# Substitutions in a minibinder against a Sandaracinus CHRD domain

The site posed a problem of mixed chemistry. It was built largely from β-strands, where exposed methionines and a phenylalanine lay among small polar residues and aspartates. A binder had to cover the nonpolar side chains without stranding the neighboring polar groups away from water.

The target was a CHRD domain-containing protein from Sandaracinus amylolyticus, or possibly one domain of it: MIGLAVVGCGDDDEDAAFTSMLSLTTVEEVPVCPAAGADAMGSGDVLIDADGTSIRVMNLFYSGLSGPATAGHIHFGDRGEAGPVILPFADVTSPIDETFTAADYPASPPEGAPADFTAFVDAVRRGETYVNIHTEACAPGEIRAQIE

The starting design was a 93-residue minibinder: NDYELVIPRVKNDFSDDDLEIIRKIADEIIEELKKDPTKQPTKSGTLNGKKVTAVGPLIEFEGETRLRAMAIIKDEDGKIVGVIAEARHITLN

Predicted structure:
């Protein structure tokens, strides 16, 4: 028997790169916006590098909104919950491509939110965050997708 | 244009009629993208009382150009009964 068979200790402890494909719909919003466009939708990708040092939202496009997009964010919250804004997009012009690092994390995070960017990355990997797009008619949000 | 456009992969949860509508709409989207690859075409279709609305721009992902297709499927009452979001590889040669 070879005692070197126990060299797997690094395999399971490394973070993997994370990829999520977003399907933003009106019915995922909390609350559902009564004024939302009938066919409002969007899609995009969320990527986290293996070291967990950046979150990138890319190729995020939308169609059929009730009006121009006014804001977009990553929120902290489970599916079916309205949660606080954590990471605002700087430019909501479609397609959206935004990269966040620890420098972008709020200095005073909302109560109950992850304390820092590293903990927030873990929350993203656990499906505890979502992306949404806001409009004037849908100030709480028009379309939403959980990051998972 | 060196793009090869890819039709979204079909999931088991959709009927053959749903797939037929989606394929017809995807063909219309592809025709617009052949004329102008920078567009974000949106197309709708109806079959057997269901309404399908789809959007399908070209995107760049992992160094490849892909067709990103997303569609909402509504029943006769206007209720969303299906969502498809697929990104298919386009091989550039």
């Amino acid at each position: 028997m070879i005692g070197l068979a126990v060299v797997g200790c690094g395999d399971d402890d490394e973070d993997a790169a994370f990829t999520s494909m977003l399907s933003l719909t009106t019915v995922e919003e909390v609350p559902v916006c009564p004024a939302a466009g009938a066919d409002a939708m969007g899609s995009g990708d969320v990527l986290i590098d293996a070291d967990g040092t950046s979150i990138r939202v890319m190729n995020l496009f939308y169609s059929g909104l009730s009006g121009p997009a006014t804001a977009g964010h990553i929120h902290f919250g489970d599916r079916g919950e309205a949660g606080p804004v954590i990471l605002p997009f700087a430019d909501v012009t479609s397609p959206i491509d935004e990269t966040f690092t620890a420098a972008d994390y709020p200095a005073s995070p909302p109560e109950g939110a992850p304390a820092d960017f590293t903990a927030f990355v873990d929350a993203v990997r656990r499906g505890e965050t979502y992306v949404n797009i806001h409009t004037e008619a849908c100030a709480p949000g028009e379309i939403r997708a959980q990051i998972e | 244009n060196d793009y090869e456009l890819v039709i979204p992969r079909v999931k088991n949860d959709f009927s053959d009629d749903d797939l037929e509508i989606i394929r017809k709409i995807a063909d219309e989207i592809i025709e617009e993208l052949k004329k102008d690859p920078t567009k974000q075409p949106t197309k709708s279709g109806t079959l057997n009382g269901k309404k399908v609305t789809a959007v399908g721009p070209l995107i760049e992902f992992e160094g490849e150009t892909r067709l990103r297709a997303m569609a909402i499927i509504k029943d006769e009452d206007g209720k969303i009964v299906g969502v498809i979001a697929e990104a298919r590889h386009i091989t550039l040669n």

All structures here were modelled, and every verdict rested on a computed interface score, with no affinity measured. Each trial altered the best design so far, called the reference, and was compared with it. Substitutions always refer to the binder.

## The rim and center of the binder's sheet

Trial 1 combined p.Gln40Glu and p.Ala87Leu. The binder's Gln40, in a loop, had rested against target Phe61 and hydrogen-bonded to the backbone of target Tyr62, while Ala87 had no lasting contact. The variant scored far below the reference. Neither new residue held on to the target, and binder Val55 lost target Ser63. Glutamate lacks glutamine's hydrogen-bond donor and may have been repelled by this acidic target, although the leucine could also have contributed.

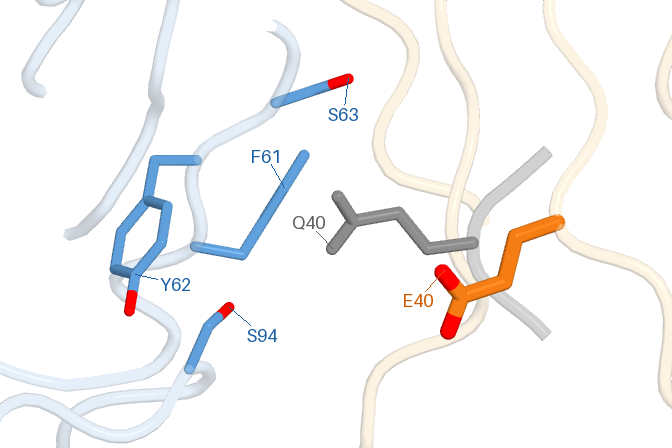
The p.Gln40Glu site near target Phe61 and Tyr62, with the old side chain gray, the new one orange and target residues blue, as in all close-ups. Only one of the repeated predictions is pictured each time, with dashes for its possible hydrogen bonds; the text goes by what most predictions agree on, which may be fewer bonds.

Trial 2 introduced p.Pro57Phe and p.Met70Phe. Pro57, in the binder's third strand, had touched target Phe61; Met70, in the fourth, had covered target Ser23, Met41, Gly42 and Ser43. The pair was predicted to bind worse. Both rings kept those partners and binder Ile59 reached target Phe61, but binder Gln40 lost its contacts and binder Thr53 left target Met41. The added bulk may have disturbed the fit, though neither ring could be singled out.

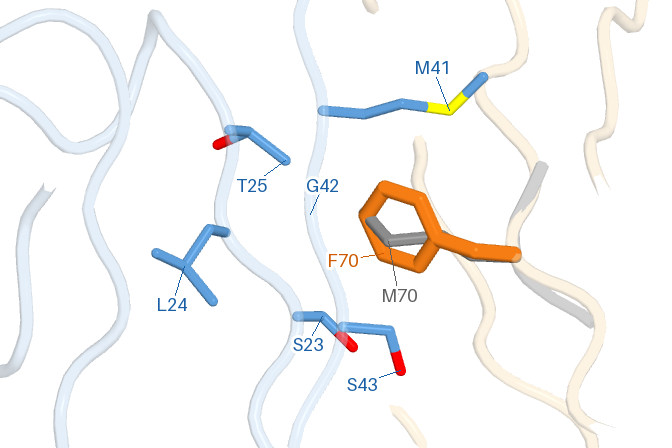
The p.Met70Phe substitution beside target Ser23, Met41, Gly42 and Ser43.

In trial 3, p.Met70Arg replaced the same methionine, and p.Lys74Tyr removed a lysine that had formed a salt bridge with target Asp39 and a hydrogen bond to the backbone of target Ala38. This was a far poorer predicted binder. The model could not place it reliably on the target. Burying a charge on an uncharged patch and giving up a salt bridge were both plausible causes.

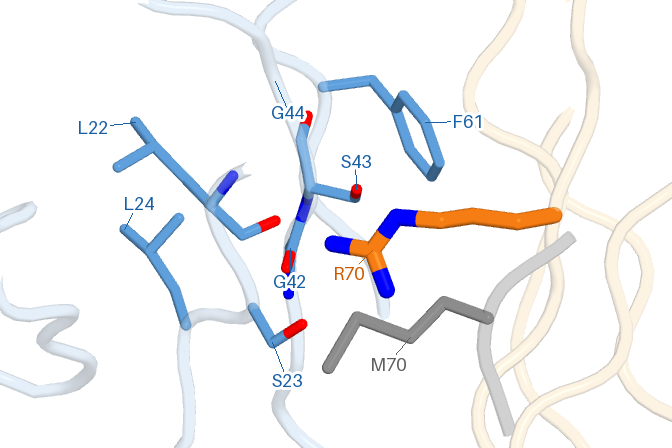
The p.Met70Arg variant laid onto the earlier design's pose, near target Ser23, Gly42 and Ser43.

Trial 4 tested p.Lys51His alone, at a third-strand lysine that had also paired with target Asp39. The score was essentially unchanged, and the reference stayed. Histidine made no persistent contact, so this salt bridge appeared dispensable, perhaps because binder Lys74 offered the aspartate another partner.

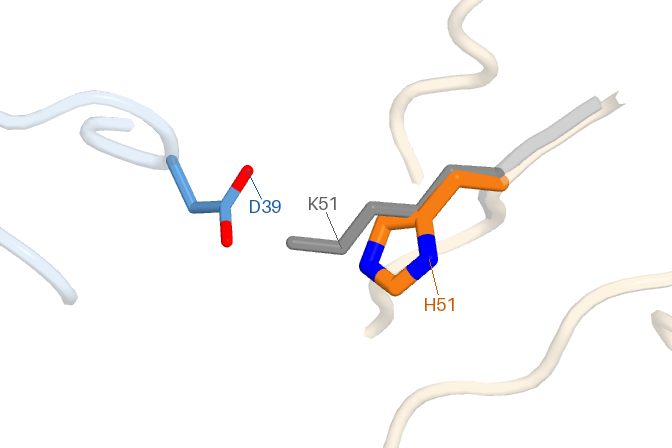
The p.Lys51His substitution with target Asp39.

## Around the target's Phe61

Trial 5 made p.Gln40Tyr, replacing the glutamine that had met target Phe61 and the Tyr62 backbone. The design was far inferior by the score. No dependable binding arrangement emerged, leaving no contacts to explain why tyrosine fared so poorly.

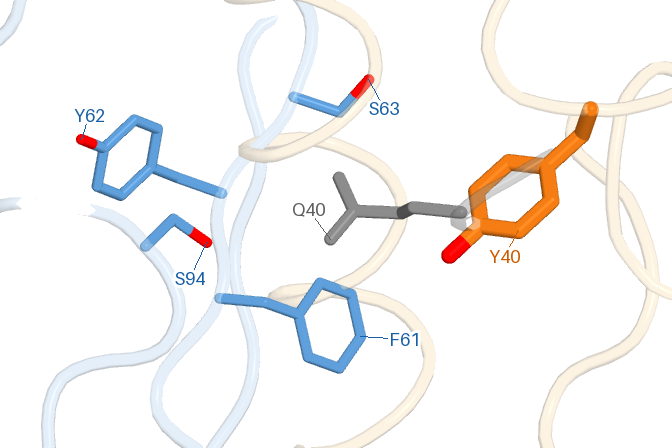
The p.Gln40Tyr variant laid onto the earlier design's pose, beside target Phe61, Tyr62 and Ser94.

Trial 6 made p.Pro57Ser, at the proline lying against target Phe61. The variant was predicted to bind better and became the reference. Serine still touched that ring, while binder Gln40 lost its hydrogen bond to target Tyr62, so the contacts did not explain the gain. Proline restricts the backbone and lacks an amide hydrogen, and removing it may have let the strand settle more favorably.

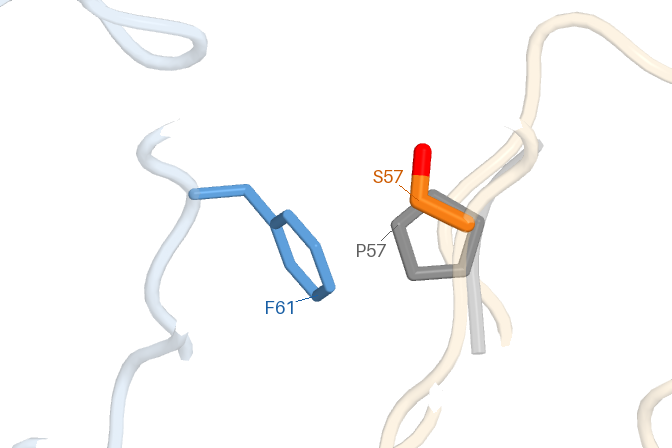
The p.Pro57Ser substitution next to target Phe61.

Trial 7, on the Ser57 design, paired p.Pro8Ile with p.Val55Ile. The binder's loop residue Pro8 had grazed target Glu28, and its third-strand Val55 had sat against target Met41, Phe61 and Ser63. The result scored below the reference. Ile8 found no regular partner, and Ile55 retained only Met41. Either an altered loop or the larger strand residue could have loosened the fit.

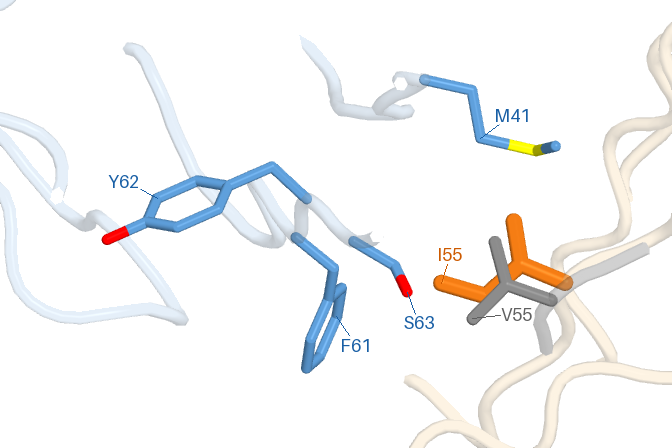
The p.Val55Ile substitution among target Met41, Phe61 and Ser63.

## The flanks of the interface

Trial 8 brought together p.Arg9Glu and p.Phe61Tyr. The binder's Arg9 had leaned on target Glu28, and the binder's own Phe61, in the third strand, on target Asp45 and Leu47. The variant scored about level with the reference and was not retained. Glu9 only brushed target Glu148, and Tyr61 made glancing contact with target Thr19, Leu47 and Asn59. Both positions seemed to have some latitude, unless opposing effects had cancelled.

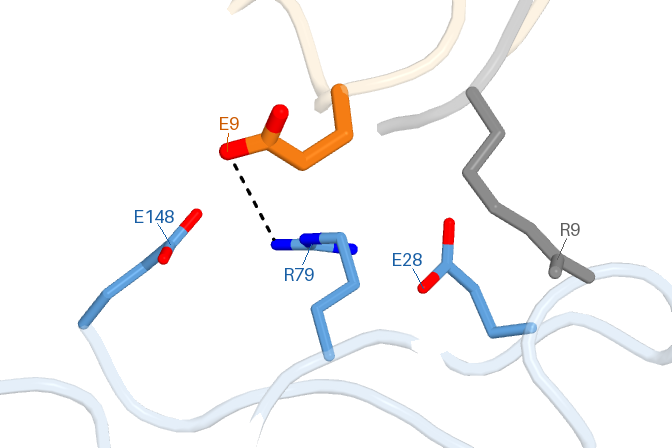
The p.Arg9Glu site, with the old binder laid onto the new pose and target Glu28, Arg79 and Glu148 drawn.

Trial 9 shortened two side chains through p.Gln40Ser and p.Lys51Asn. The glutamine had touched target Phe61, and the lysine had paired with target Asp39. Predicted binding was much the same, so neither was adopted. Ser40 scarcely reached the ring and Asn51 had no consistent contact, suggesting that neither original side chain was essential in this reference.

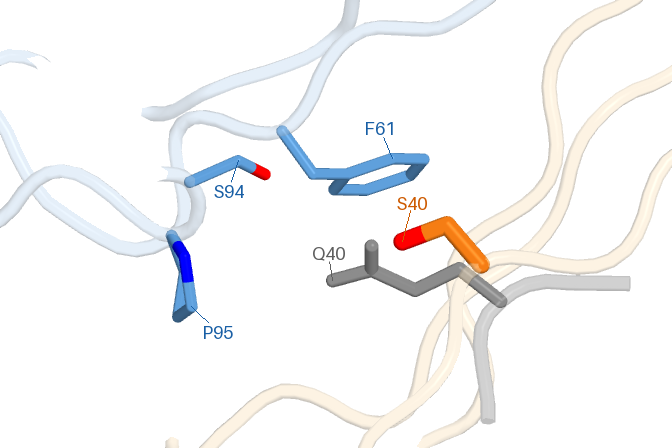
The p.Gln40Ser substitution near target Phe61, Ser94 and Pro95.

Trial 10 tested p.Glu60Tyr, at a third-strand residue whose backbone had hydrogen-bonded to target Asn59. The score hardly moved, and the reference stood. Tyrosine kept the bond, and binder Ala85 gained contact with target Met21. A bond made by the main chain would be expected to tolerate a different side chain.

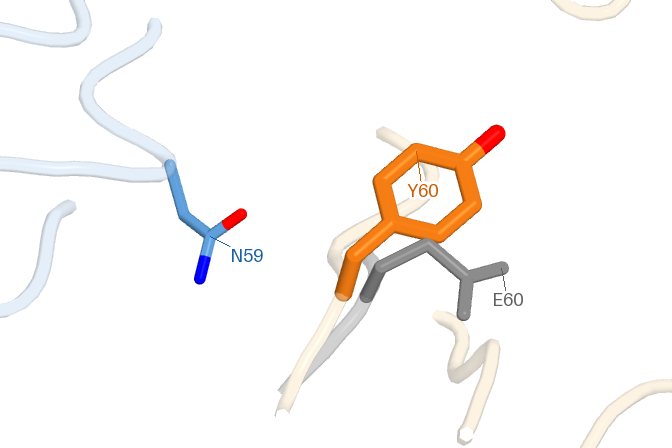
The p.Glu60Tyr substitution beside target Asn59.

## The target's strand face, from Met41 to Asp45

Trial 11 combined p.Arg9Lys, at the arginine touching target Glu28, with p.Arg68Tyr. The binder's fourth-strand Arg68 had lain against target Met21 and Phe61, hydrogen-bonded to target Ser43 and formed a salt bridge with target Asp45. This design was a poorer predicted binder.

Lys9 lost touch with the target. Tyr68 contacted target Gly44 and Phe61 and hydrogen-bonded to target Asp45 and Asn59, but the binder moved. Its Ile59 and Phe61 found new partners, while its Gln40, Lys51 and Thr53 lost old ones. Neutral hydrogen bonds may have been an inadequate replacement for the charge pair, though the loop substitution was not tested separately.

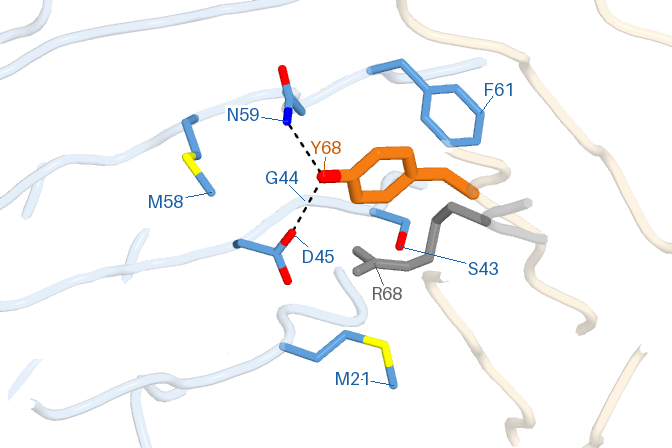
The p.Arg68Tyr substitution near target Ser43, Asp45, Asn59 and Phe61.

Trial 12 isolated p.Val55Ile, at the valine contacting target Met41, Phe61 and Ser63. It was on a par with the reference and was not kept. Isoleucine preserved those contacts, so there was apparently room for an extra methyl group but no reward for it. The loss in trial 7 therefore pointed to p.Pro8Ile or to the combination.

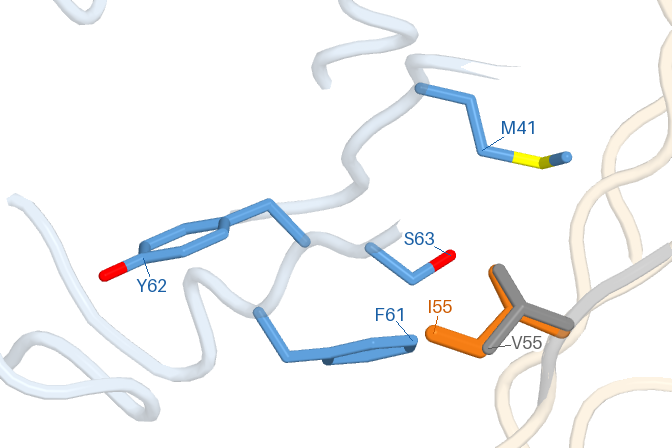
The lone p.Val55Ile substitution against target Met41, Phe61 and Ser63.

Trial 13 joined p.Arg68Asn to p.Ala85Phe. The arginine had reached target Met21, Ser43, Asp45 and Phe61, whereas the fifth-strand alanine had lightly touched target Met21 and Ser23. The variant was predicted to bind far worse. The binder changed position, and neither new residue stayed in contact. Asparagine probably lacked the reach and charge to engage Asp45, and the added ring may also have been hard to accommodate.

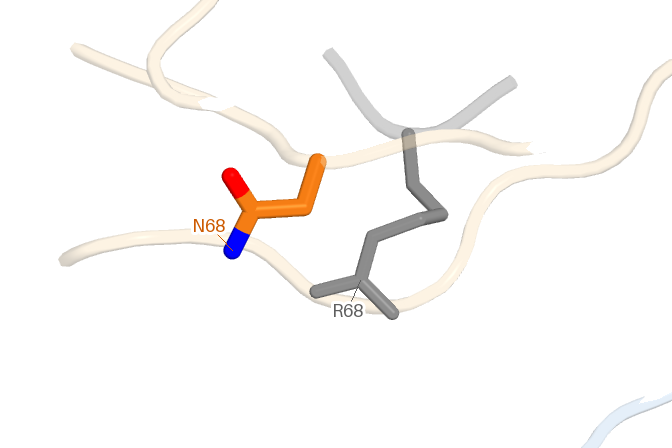
The p.Arg68Asn site, with the old binder laid onto the new pose and no target residue near enough to draw.

## The target's Phe61, Pro95 and Glu28

Trial 14 made p.Gln40Trp, where glutamine had been touching target Phe61. The design scored about the same as the reference, which remained in place. Tryptophan spread over target Phe61, Ser94 and Pro95 and hydrogen-bonded to the Tyr62 backbone, while binder Val55 lost target Ser63. The broader contact brought no net benefit. Size alone could not explain the earlier tyrosine result, although that trial had used the Pro57 design.

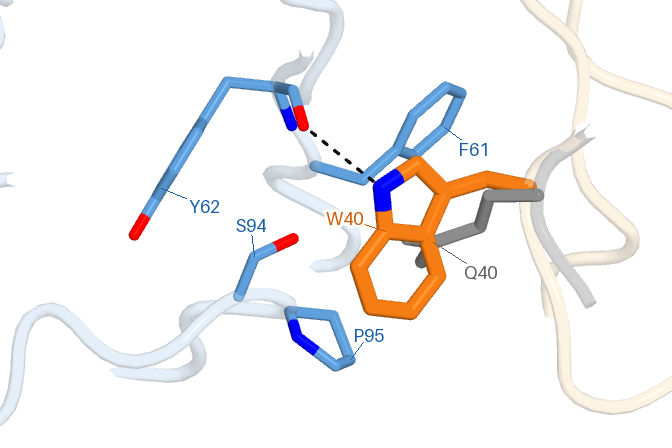
The p.Gln40Trp substitution with target Phe61, Tyr62, Ser94 and Pro95.

Trial 15 combined p.Arg9Asp and p.Ser57Arg. The old residues had contacted target Glu28 and target Phe61, respectively. The variant was superior by the score, and both substitutions entered the reference. Asp9 formed a salt bridge with target Arg79, despite lying near the like charge of target Glu28. Arg57 extended over target Phe61 and Pro95, and binder Gln40 regained its bond to the Tyr62 backbone. The new charge pair, the arginine's long aliphatic stem, or both could have helped.

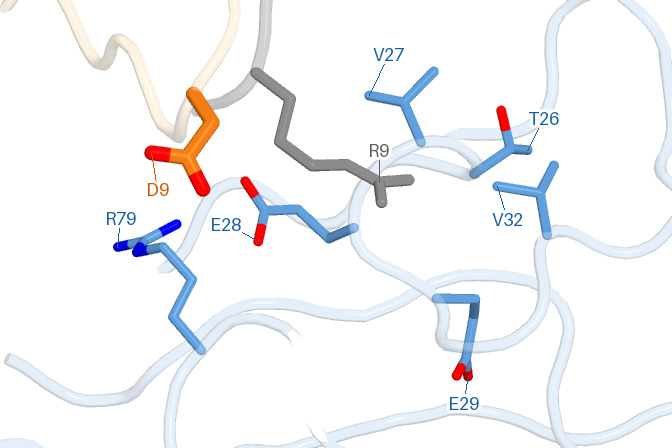
The p.Arg9Asp substitution near target Glu28, Glu29 and Arg79.

## The binder's fourth strand

Trial 16, on the Asp9 and Arg57 design, introduced p.Arg68Phe and p.Ile72Gln. Arg68 had paired with target Asp45 and touched target Met21 and Phe61; Ile72 had rested on target Asp39 and Met41. The result scored far below the reference.

Phe68 met target Ser43 and Phe61 but offered Asp45 nothing, and Gln72 kept only Met41. The binder was displaced: its Met70 left target Ser23 for target Phe61 and Tyr62, and its Phe61 lost target Asp45 and Leu47. Removal of the arginine was the common thread with trials 11 and 13, though a polar residue against Met41 may have added to the cost.

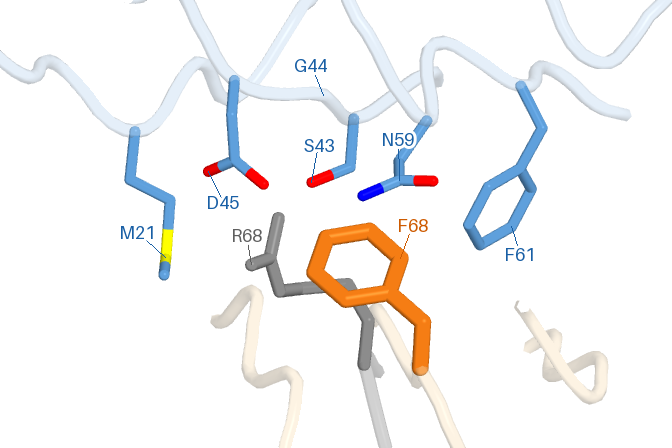
The p.Arg68Phe substitution near target Ser43, Asp45 and Phe61.

Trial 17 paired p.Met70Phe with p.Ala71Leu. The methionine had covered target Ser23, Met41 and Gly42, and the alanine had made no sustained contact. This was a better predicted binder and became the reference. Phe70 kept those partners and added target Thr25 and Ser43, while Leu71 stayed clear of the target. Binder Pro8 and Ile84 reached target Met21, and binder Arg68 again hydrogen-bonded to target Ser43; binder Thr42 lost target Ser63, and binder Val83 lost target Thr25.

A flat ring plausibly suited the shallow surface around target Gly42. However, Phe70 had also been part of the poorer design in trial 2, so its value may have depended on context, and Leu71 may have helped through the binder's fold.

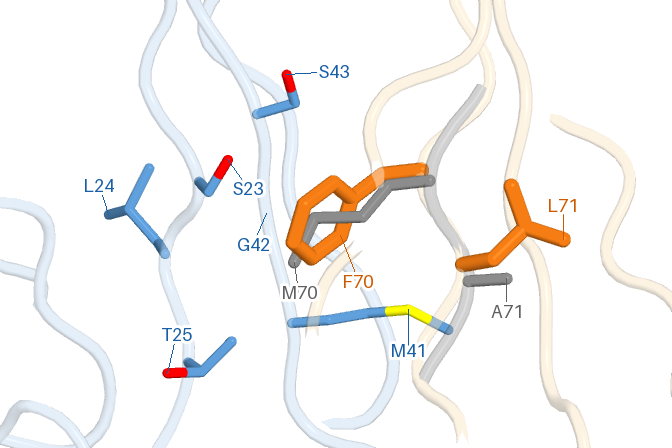
The site of p.Met70Phe and p.Ala71Leu, with target Ser23, Thr25, Met41, Gly42 and Ser43.

Trial 18 made p.Phe70Glu, replacing the ring that had spanned target Ser23, Thr25 and Met41 through Ser43. The variant was far inferior by the score. Glutamate touched Met41 and hydrogen-bonded to the side chain and backbone of Ser43, but covered less of the patch. Binder Phe61 gained target Met58, while binder Gln40 lost its contacts and binder Val55 left target Ser63. The new bonds probably could not repay the cost of burying a carboxylate and losing nonpolar coverage.

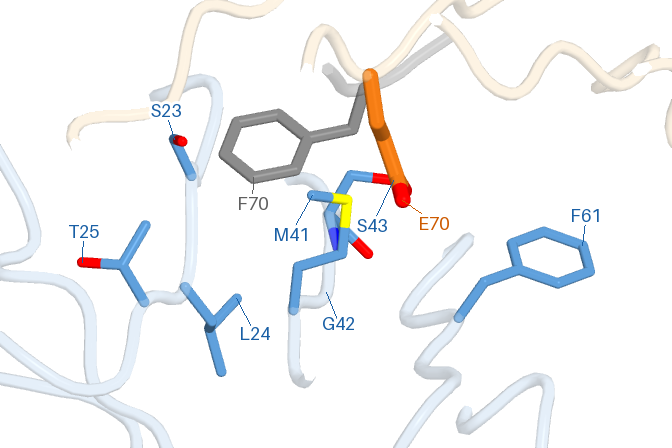
The p.Phe70Glu substitution among target Ser23, Thr25, Met41 and Ser43.

## What the predictions favored

The best design came from trial 17 and differed from the start by p.Arg9Asp, p.Pro57Arg, p.Met70Phe and p.Ala71Leu. It scored far above the starting design, and its interface was modelled with confidence.

Its sequence was: NDYELVIPDVKNDFSDDDLEIIRKIADEIIEELKKDPTKQPTKSGTLNGKKVTAVGRLIEFEGETRLRAFLIIKDEDGKIVGVIAEARHITLN

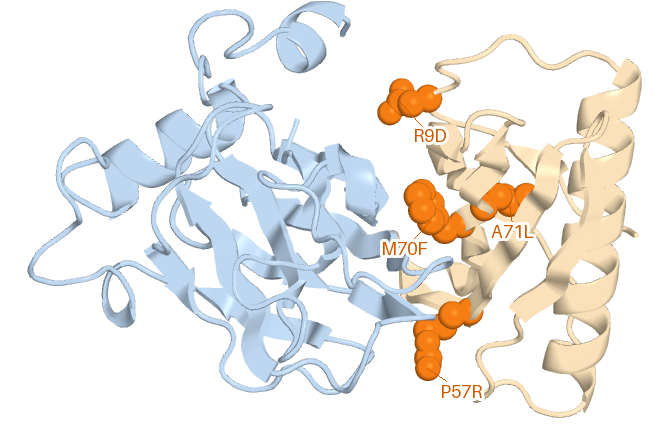
The whole final complex, with the target pale blue, the binder pale orange and the side chains that differ from the start as orange spheres.

The predictions favored a center built on binder positions 68 and 70. Position 68 was best served by arginine, which could lie along target Met21 and Phe61 while pairing with target Asp45. Every design lacking it scored lower, although each carried a second substitution. Position 70 called for a sizeable nonpolar side chain over target Met41 and Gly42, with phenylalanine beside Leu71 in the best design. Binder Val55 and Ile72 completed the nonpolar cover of target Met41.

At binder position 57, serine was preferred to proline, and arginine scored higher still in company with Asp9, whose salt bridge to target Arg79 was not seen in the final model. Binder positions 51 and 60 accepted the alternatives tried. Position 40 tolerated serine or tryptophan without gain, whereas designs with glutamate or tyrosine there fared much worse. Above all, the predictions argued against placing a charge at binder position 70 or leaving target Asp45 without its arginine.